# A minibinder for a DUF600 domain protein

The target is a DUF600 domain-containing protein from Pseudomonadota, possibly a single domain of it: MTPEIEALYPEIGQELLNALPSDFRQAWATAELLDDVSGTEVFYQTQQNEYFHIYDGLDDLDDLIFNLREQFKSLKQDVWSTITVWLNEEGRFSIDFGYEDVSDLGTAGARRKDWIKKNIGEHAKINYE

The starting design is a 63-residue minibinder: QEVIDISAEEAAELFREAARQLDNPDIGGIPIIVREDGKRTSLLIVKKDGKIYIFRYIPKSQQ

This is the structural model for those sequences.
């Protein structure tokens, strides 16, 4: 990994943390990207085991994720199309990349449903305020 | 596709409405940012009854 990429990881983690209430237990940032298009969403779990969704106010996080992908593009032809950032209340975090085709906006909702099932759980009740 | 201008409040309501369709296999209300020539455009992609709608709004963070 280059120094530019390695520097972006903690910045992304910090921006995810900045979006969360103080009582969060764990959180996920999930994004799908094309060359000039990105869509970033956040889900978080509270200490009361409730799940919430954030879609607005994420401009800075989205910009960091987009810039991260631009750094990967400068190094390789095969660049990821999806990212999942996980963060917990202890400050542990992980980043997972995916490579599936996300160009069909008509199936984006189905992909989000599959992502929720895989990462949060099929039966999680998410409050979309 | 036709792009429809809406307010941030309308976008929030459209997103909540799409989320209420829990028994629908196609979950709508996907926020995206399109970048062109350094300009960012915020869109909300909603799928309803098999049709895709594209709404444009100005996020509250930019108002």

The site includes a target strand running through Val37 and Ser38, an acidic helical patch formed by Asp59, Asp62 and Asp63, and a loop carrying Tyr55 and Asp56. It also takes in the stretch from Leu105 to Lys113 and the terminal Tyr128 and Glu129. The binder meets these with a helix, a small sheet and its loops.

All structures and binding effects here are computed, and nothing has been measured. Each mutant is made from the best design so far, called the baseline, and compared with it. Mutations always refer to the binder.

## The sheet beside target Gly106 and Arg112

What does p.Gly28Ala do in the binder's first strand? It is predicted to be neutral, so the baseline stays. The glycine only grazes target Arg112, and the alanine only grazes target Gly109. There seems to be room for a methyl group here, but little for it to do.

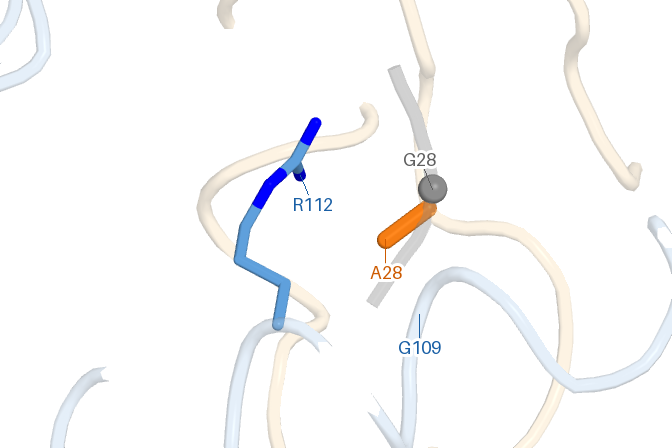
The site of p.Gly28Ala with target Gly109 and Arg112, with the old side chain in gray, the new one in orange and target residues in blue. Throughout, dashed lines are the polar contacts of just the one model drawn; the description keeps to bonds found in a majority of the models.

What about p.Lys47Leu, in the second strand? This mutation is predicted to be deleterious and is dropped. The lysine lies against target Gly106 and hydrogen-bonds to its backbone. Leucine rests on target Ala108 instead, and its side chain cannot donate a hydrogen bond. Binder Gly29 also loses its backbone hydrogen bond to target Arg112. The exposed target backbone probably favors a long side chain with a polar tip.

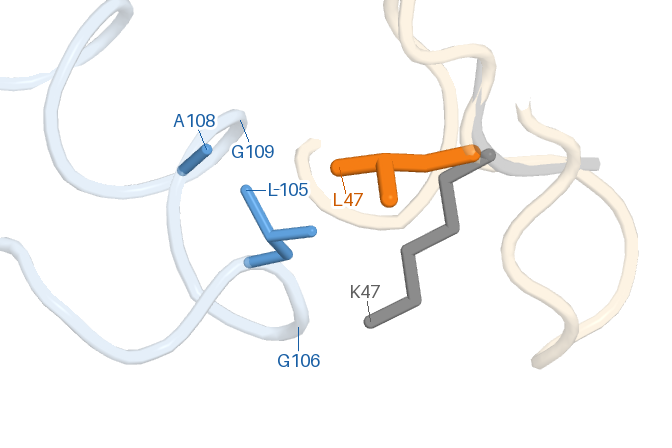
A close-up of p.Lys47Leu with target Leu105, Gly106, Ala108 and Gly109.

## Around the acidic patch and the paired strands

How does p.Arg40Leu, also in the second strand, fare? It is predicted to be strongly deleterious and is set aside. The arginine forms a salt bridge with target Asp63, whereas the mutant cannot be placed on the target with confidence. A plausible reading is that a hydrocarbon side chain leaves the acidic patch short of a positive partner.

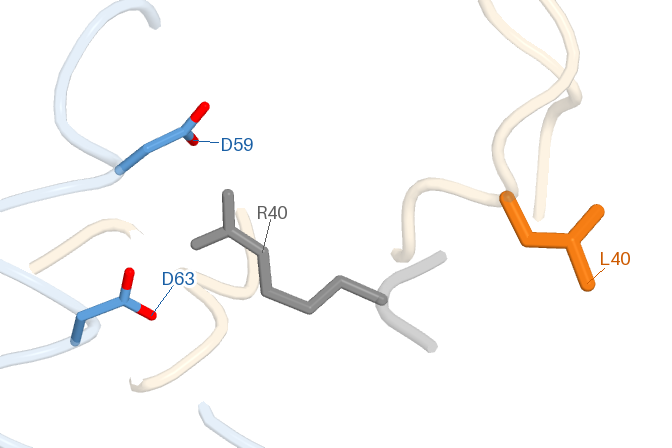
The p.Arg40Leu mutant laid onto the baseline's pose, with target Asp59 and Asp63.

What happens with p.Arg35Phe, in the first strand? The prediction is strongly deleterious, and arginine stays. Binder Arg35 pairs its backbone with target Asp36, hydrogen-bonds to target Ser38, forms salt bridges with target Asp62 and Asp63, and lies against target Phe66. A phenyl ring could in principle pack there, but it offers no charge or hydrogen-bond donor. The model finds no reliable binding arrangement for this mutant.

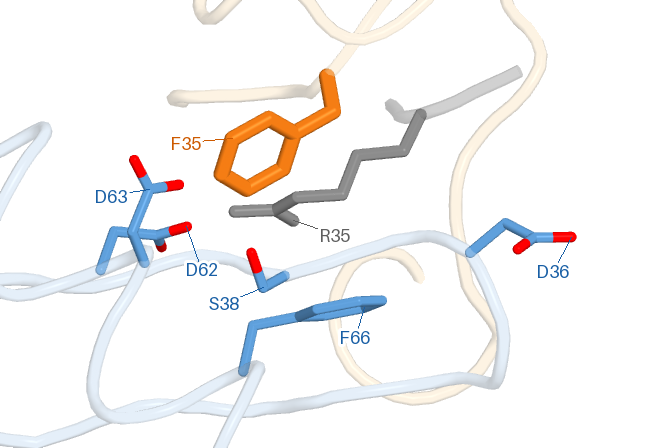
The p.Arg35Phe mutant laid onto the baseline's pose, with target Asp36, Ser38, Asp62, Asp63 and Phe66.

What if p.Gly28Ala is combined with p.Ile32Leu, both in the first strand? The pair is predicted to be neutral, and neither is kept. Binder Ala28 again just brushes target Gly109. Binder Ile32 sits against target Val37 and Gly39, while leucine keeps only the Val37 contact. This small hydrophobic spot appears to accept either shape.

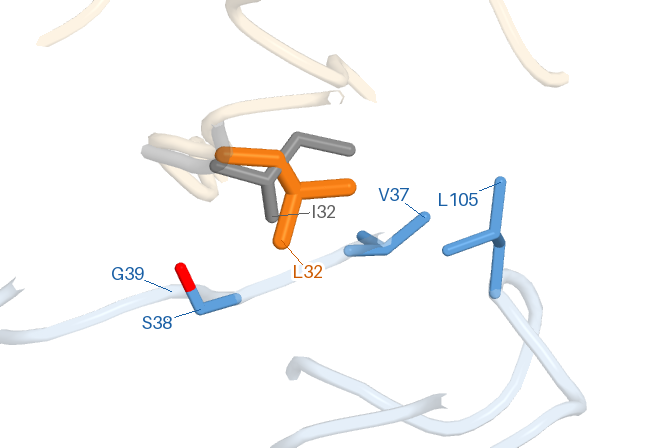
A close-up of p.Ile32Leu with target Val37, Ser38, Gly39 and Leu105.

How does the larger ring of p.Arg35Trp compare with the baseline? It is predicted to be strongly deleterious and is discarded. Its position on the target is uncertain, so no new contacts can be trusted. Tryptophan can donate a hydrogen bond, but it is bulky and uncharged, which probably suits target Asp62 and Asp63 poorly.

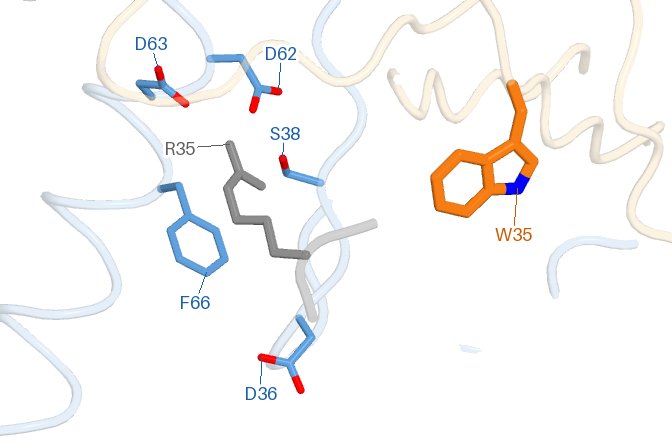
The p.Arg35Trp mutant laid onto the baseline's pose, with target Asp36, Ser38, Asp62, Asp63 and Phe66.

What comes of p.Arg35Met together with p.Pro59His, in the binder's C-terminal loop? This mutant is also predicted to be strongly deleterious and is not kept. Binder Pro59 has only a glancing contact with target Asp56, and the mutant has no dependable docked structure. Methionine is long and flexible but cannot form salt bridges. That makes position 35 the likelier cause, although the two mutations are not separated.

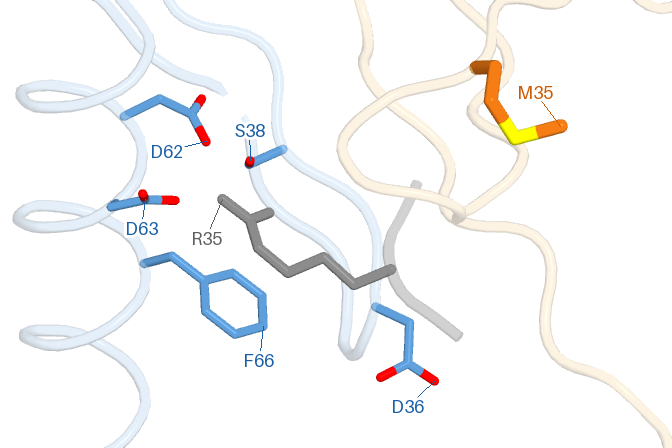
The p.Arg35Met mutation, with the mutant laid onto the baseline's pose, beside target Asp36, Ser38, Asp62, Asp63 and Phe66.

And p.Tyr57Arg, in that same loop? It is predicted to be deleterious, leaving the baseline unchanged. The tyrosine scarcely reaches target Tyr55, while the arginine makes a salt bridge with target Asp56. However, binder Ser61 and Gln62 lose their hydrogen bonds to target Asp59. The new charge pair may come at the cost of the loop's fit.

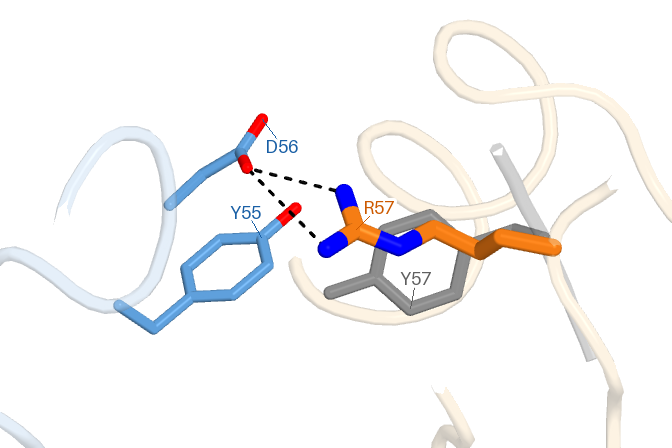
A close-up of p.Tyr57Arg with target Tyr55 and Asp56.

What does p.Arg35Lys do, given that it keeps the positive charge? It is predicted to be strongly deleterious and is dropped. No binding arrangement emerges with confidence, so charge alone is apparently not enough. Arginine's flat guanidinium group reaches farther and donates hydrogen bonds in several directions. It may be what lets one residue serve target Ser38, Asp62 and Asp63 together.

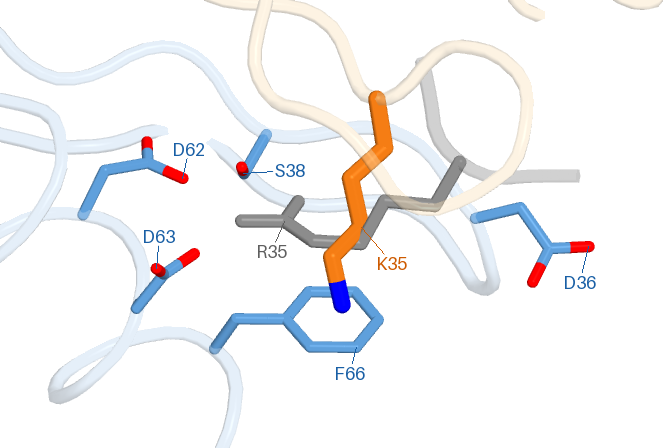
The p.Arg35Lys mutant laid onto the baseline's pose, with target Asp36, Ser38, Asp62, Asp63 and Phe66.

## The binder's loops and their neighbors

What results from pairing p.Ile27Leu, in the loop before the first strand, with p.Lys47Leu? The combination is predicted to be deleterious and is set aside. Binder Ile27 brushes target Gly109, and its replacement makes no consistent contact. Binder Leu47 now rests on target Gly106 but still lacks the lysine's hydrogen bond. Since p.Lys47Leu is unfavorable alone, it could account for the result.

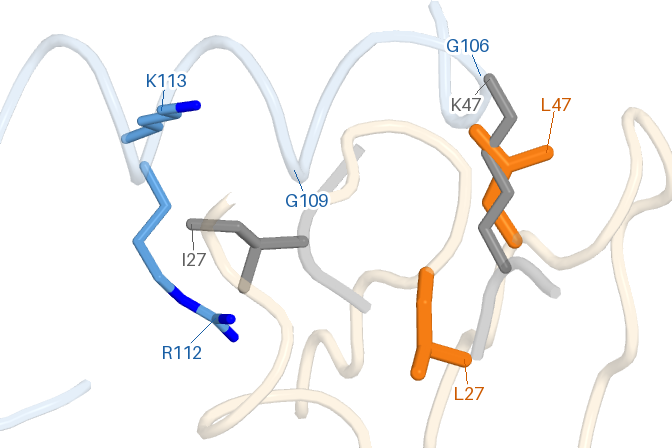
A close-up of p.Lys47Leu and p.Ile27Leu with target Gly106, Gly109, Arg112 and Lys113.

How does p.Leu22Glu, just after the helix, perform? It is predicted to be beneficial and becomes the baseline. The leucine hardly meets target Lys113. The glutamate lies along target Arg112, forms a salt bridge with it and hydrogen-bonds to target Tyr128. A long polar side chain seems to suit this charged surface better than a branched hydrocarbon.

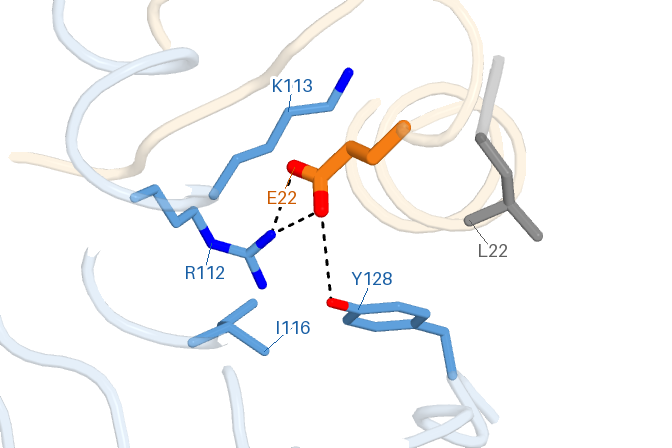
A close-up of p.Leu22Glu with target Arg112, Lys113, Ile116 and Tyr128.

What does p.Gly29Ala do in the first strand? It is predicted to be strongly beneficial and joins p.Leu22Glu in the baseline. In the p.Leu22Glu design, the glycine only skims target Arg112. With alanine, the backbone hydrogen bond to Arg112 seen in the starting design returns, and binder Glu22 gains packing against target Gly109. Alanine allows fewer backbone conformations than glycine, so it may hold the strand in a useful shape.

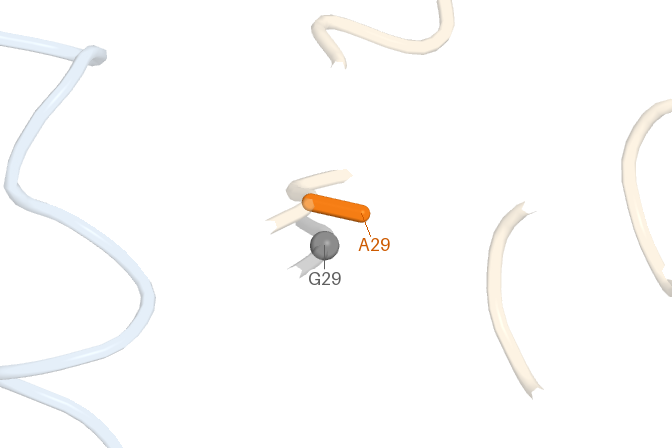
A close-up of p.Gly29Ala, with no target residue near enough to be drawn.

What about p.Tyr57Trp, in the C-terminal loop? The predicted effect is deleterious, so tyrosine stays. Where the tyrosine makes only light contact with target Tyr55, tryptophan packs against both target Tyr55 and Asp56. These contacts do not explain the decline. As with arginine at this position, touching more of the target does not ensure a better prediction.

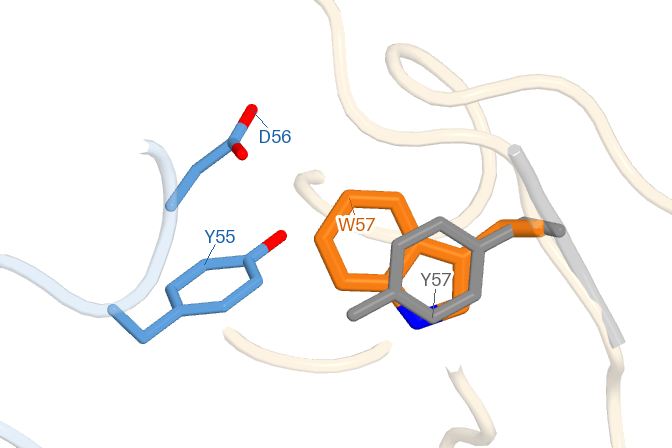
A close-up of p.Tyr57Trp with target Tyr55 and Asp56.

How do p.Glu22Asn and p.Arg35Phe behave together? The mutant is predicted to be strongly deleterious and is discarded. Binder Asn22 gives up the salt bridge to target Arg112 and only brushes the nearby surface. Binder Phe35 keeps the backbone pairing with target Asp36 and packs on it and on target Phe66. It loses the hydrogen bond to target Ser38 and the salt bridges to target Asp62 and Asp63. The earlier result for p.Arg35Phe suggests it could explain the loss, while the asparagine's share is unknown.

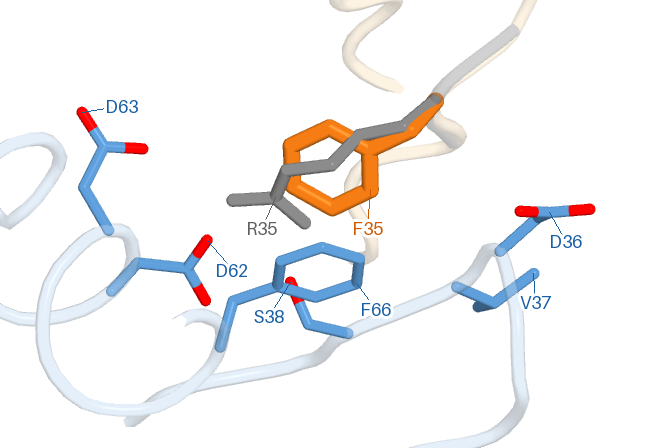
A close-up of p.Arg35Phe with target Asp36, Val37, Ser38, Asp62, Asp63 and Phe66.

What follows from reversing a charge with p.Glu22Lys? The mutation is predicted to be neutral, and glutamate is retained. Lysine loses the salt bridge to target Arg112 and the packing on target Gly109, and just grazes target Lys113. Far away, binder Lys60 and Ser61 gain hydrogen bonds to target Asp56, and Ser61 also bonds to the backbone of target Gly57. These may compensate, or position 22 may need a long polar residue more than a particular charge.

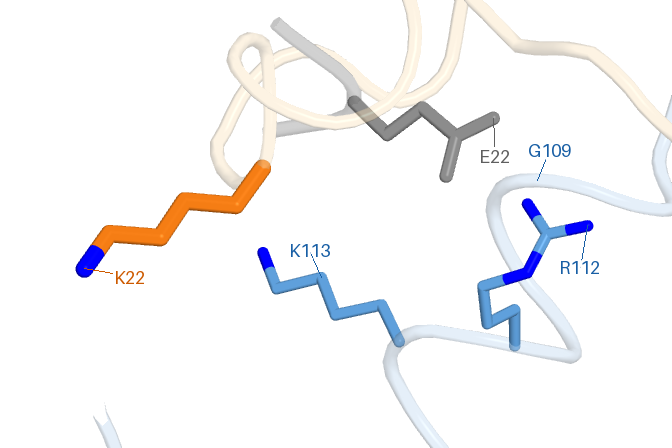
A close-up of p.Glu22Lys with target Gly109, Arg112 and Lys113.

## The binder's helix and first strand

What does p.Ala19Glu do in the helix? It is predicted to be deleterious and is not kept. The alanine sits against target Tyr128. Glutamate keeps that contact, adds a hydrogen bond to it and forms a salt bridge with target Arg112. Meanwhile, binder Glu22 loses its own bridge to Arg112 and its contact with target Gly109, and binder Phe15 comes away from target Tyr55. New contacts elsewhere, including backbone hydrogen bonds from binder Glu22 and Asn24 to target Lys113, apparently do not make up for this. The two glutamates may be competing for one arginine.

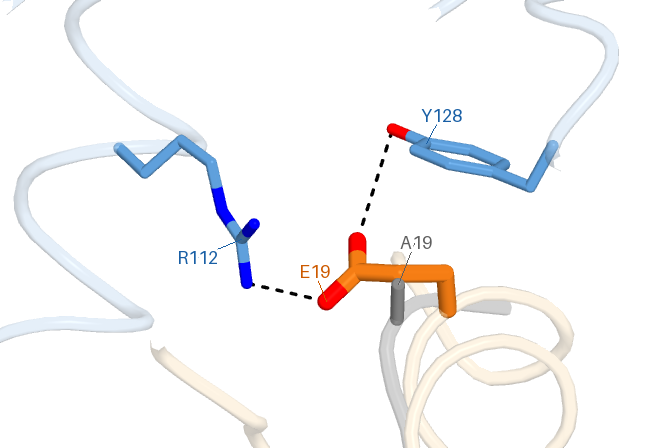
A close-up of p.Ala19Glu with target Arg112 and Tyr128.

And p.Arg16Gln, a turn earlier in the helix? The prediction is neutral, so the baseline stands. Both side chains lie against target Tyr128 and Glu129, and glutamine adds a hydrogen bond to the Tyr128 backbone. Binder Lys60 and Ser61 again pick up hydrogen bonds to target Asp56. A positive charge seems dispensable at position 16.

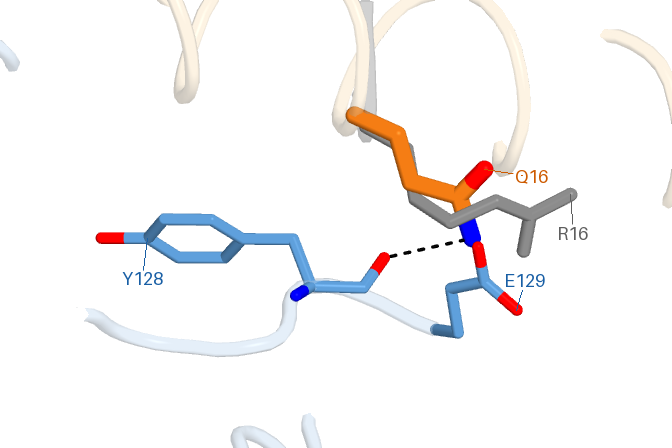
A close-up of p.Arg16Gln with target Tyr128 and Glu129.

What happens when p.Gln21Asn, in the helix, accompanies p.Ile33Thr, in the first strand? The pair is predicted to be beneficial, and both enter the baseline. Neither residue at position 21 contacts the target consistently. Binder Thr33 keeps the backbone pairing with target Ser38 but gives up the isoleucine's packing on target Asp62. Threonine favors strands, and its hydroxyl may sit more comfortably near an acidic patch. Binder Lys60 and Ser61 gain hydrogen bonds to target Asp56, though these also appear in neutral mutants. Neither mutation is tried alone, so the credit cannot be assigned.

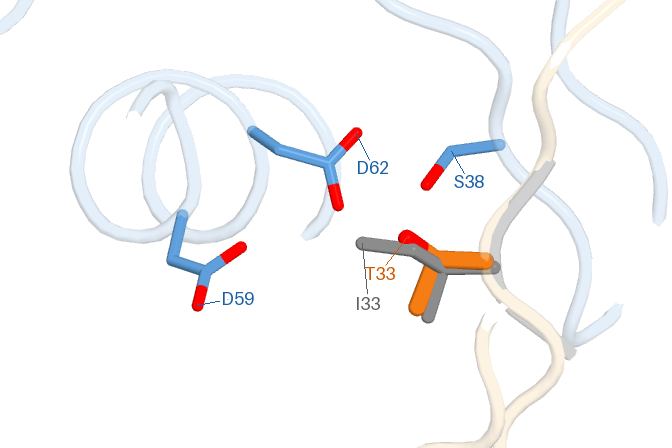
A close-up of p.Ile33Thr with target Ser38, Asp59 and Asp62.

## What the target asks of a binder

The best design overall carries p.Gln21Asn, p.Leu22Glu, p.Gly29Ala and p.Ile33Thr. It is predicted to be much better than the starting design, and its interface is modelled with confidence.

Its sequence is: QEVIDISAEEAAELFREAARNEDNPDIGAIPITVREDGKRTSLLIVKKDGKIYIFRYIPKSQQ

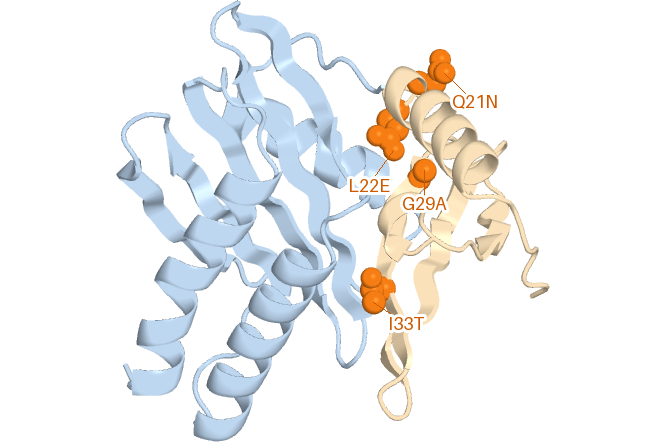
The final complex, with the target in pale blue, the binder in pale orange and the side chains that differ from the start as orange spheres.

Above all, the predictions favor arginines at binder positions 35 and 40, facing the target's acidic patch. Even lysine does not substitute at 35. Beside them, they favor a strand that pairs with target Asp36 and Ser38, with isoleucine or leucine at 32 against target Val37. Threonine fits at 33, though it is tested only together with Asn21.

Near target Arg112, the predictions favor alanine over glycine at 29 and a long polar residue at 22, where glutamate does well and lysine comes out about even. They also favor lysine at 47 by target Gly106, a small side chain at 19 against target Tyr128, and tyrosine at 57. Binder Phe15 and Pro31 pack on target Tyr55 in the final model but are never varied. Positions 16 and 28 tolerate the changes tried.

The predictions argue against hydrophobic replacements at 35, 40 and 47, a second glutamate crowding target Arg112, and arginine or tryptophan at 57. A new contact is worth judging by what happens to the rest of the interface.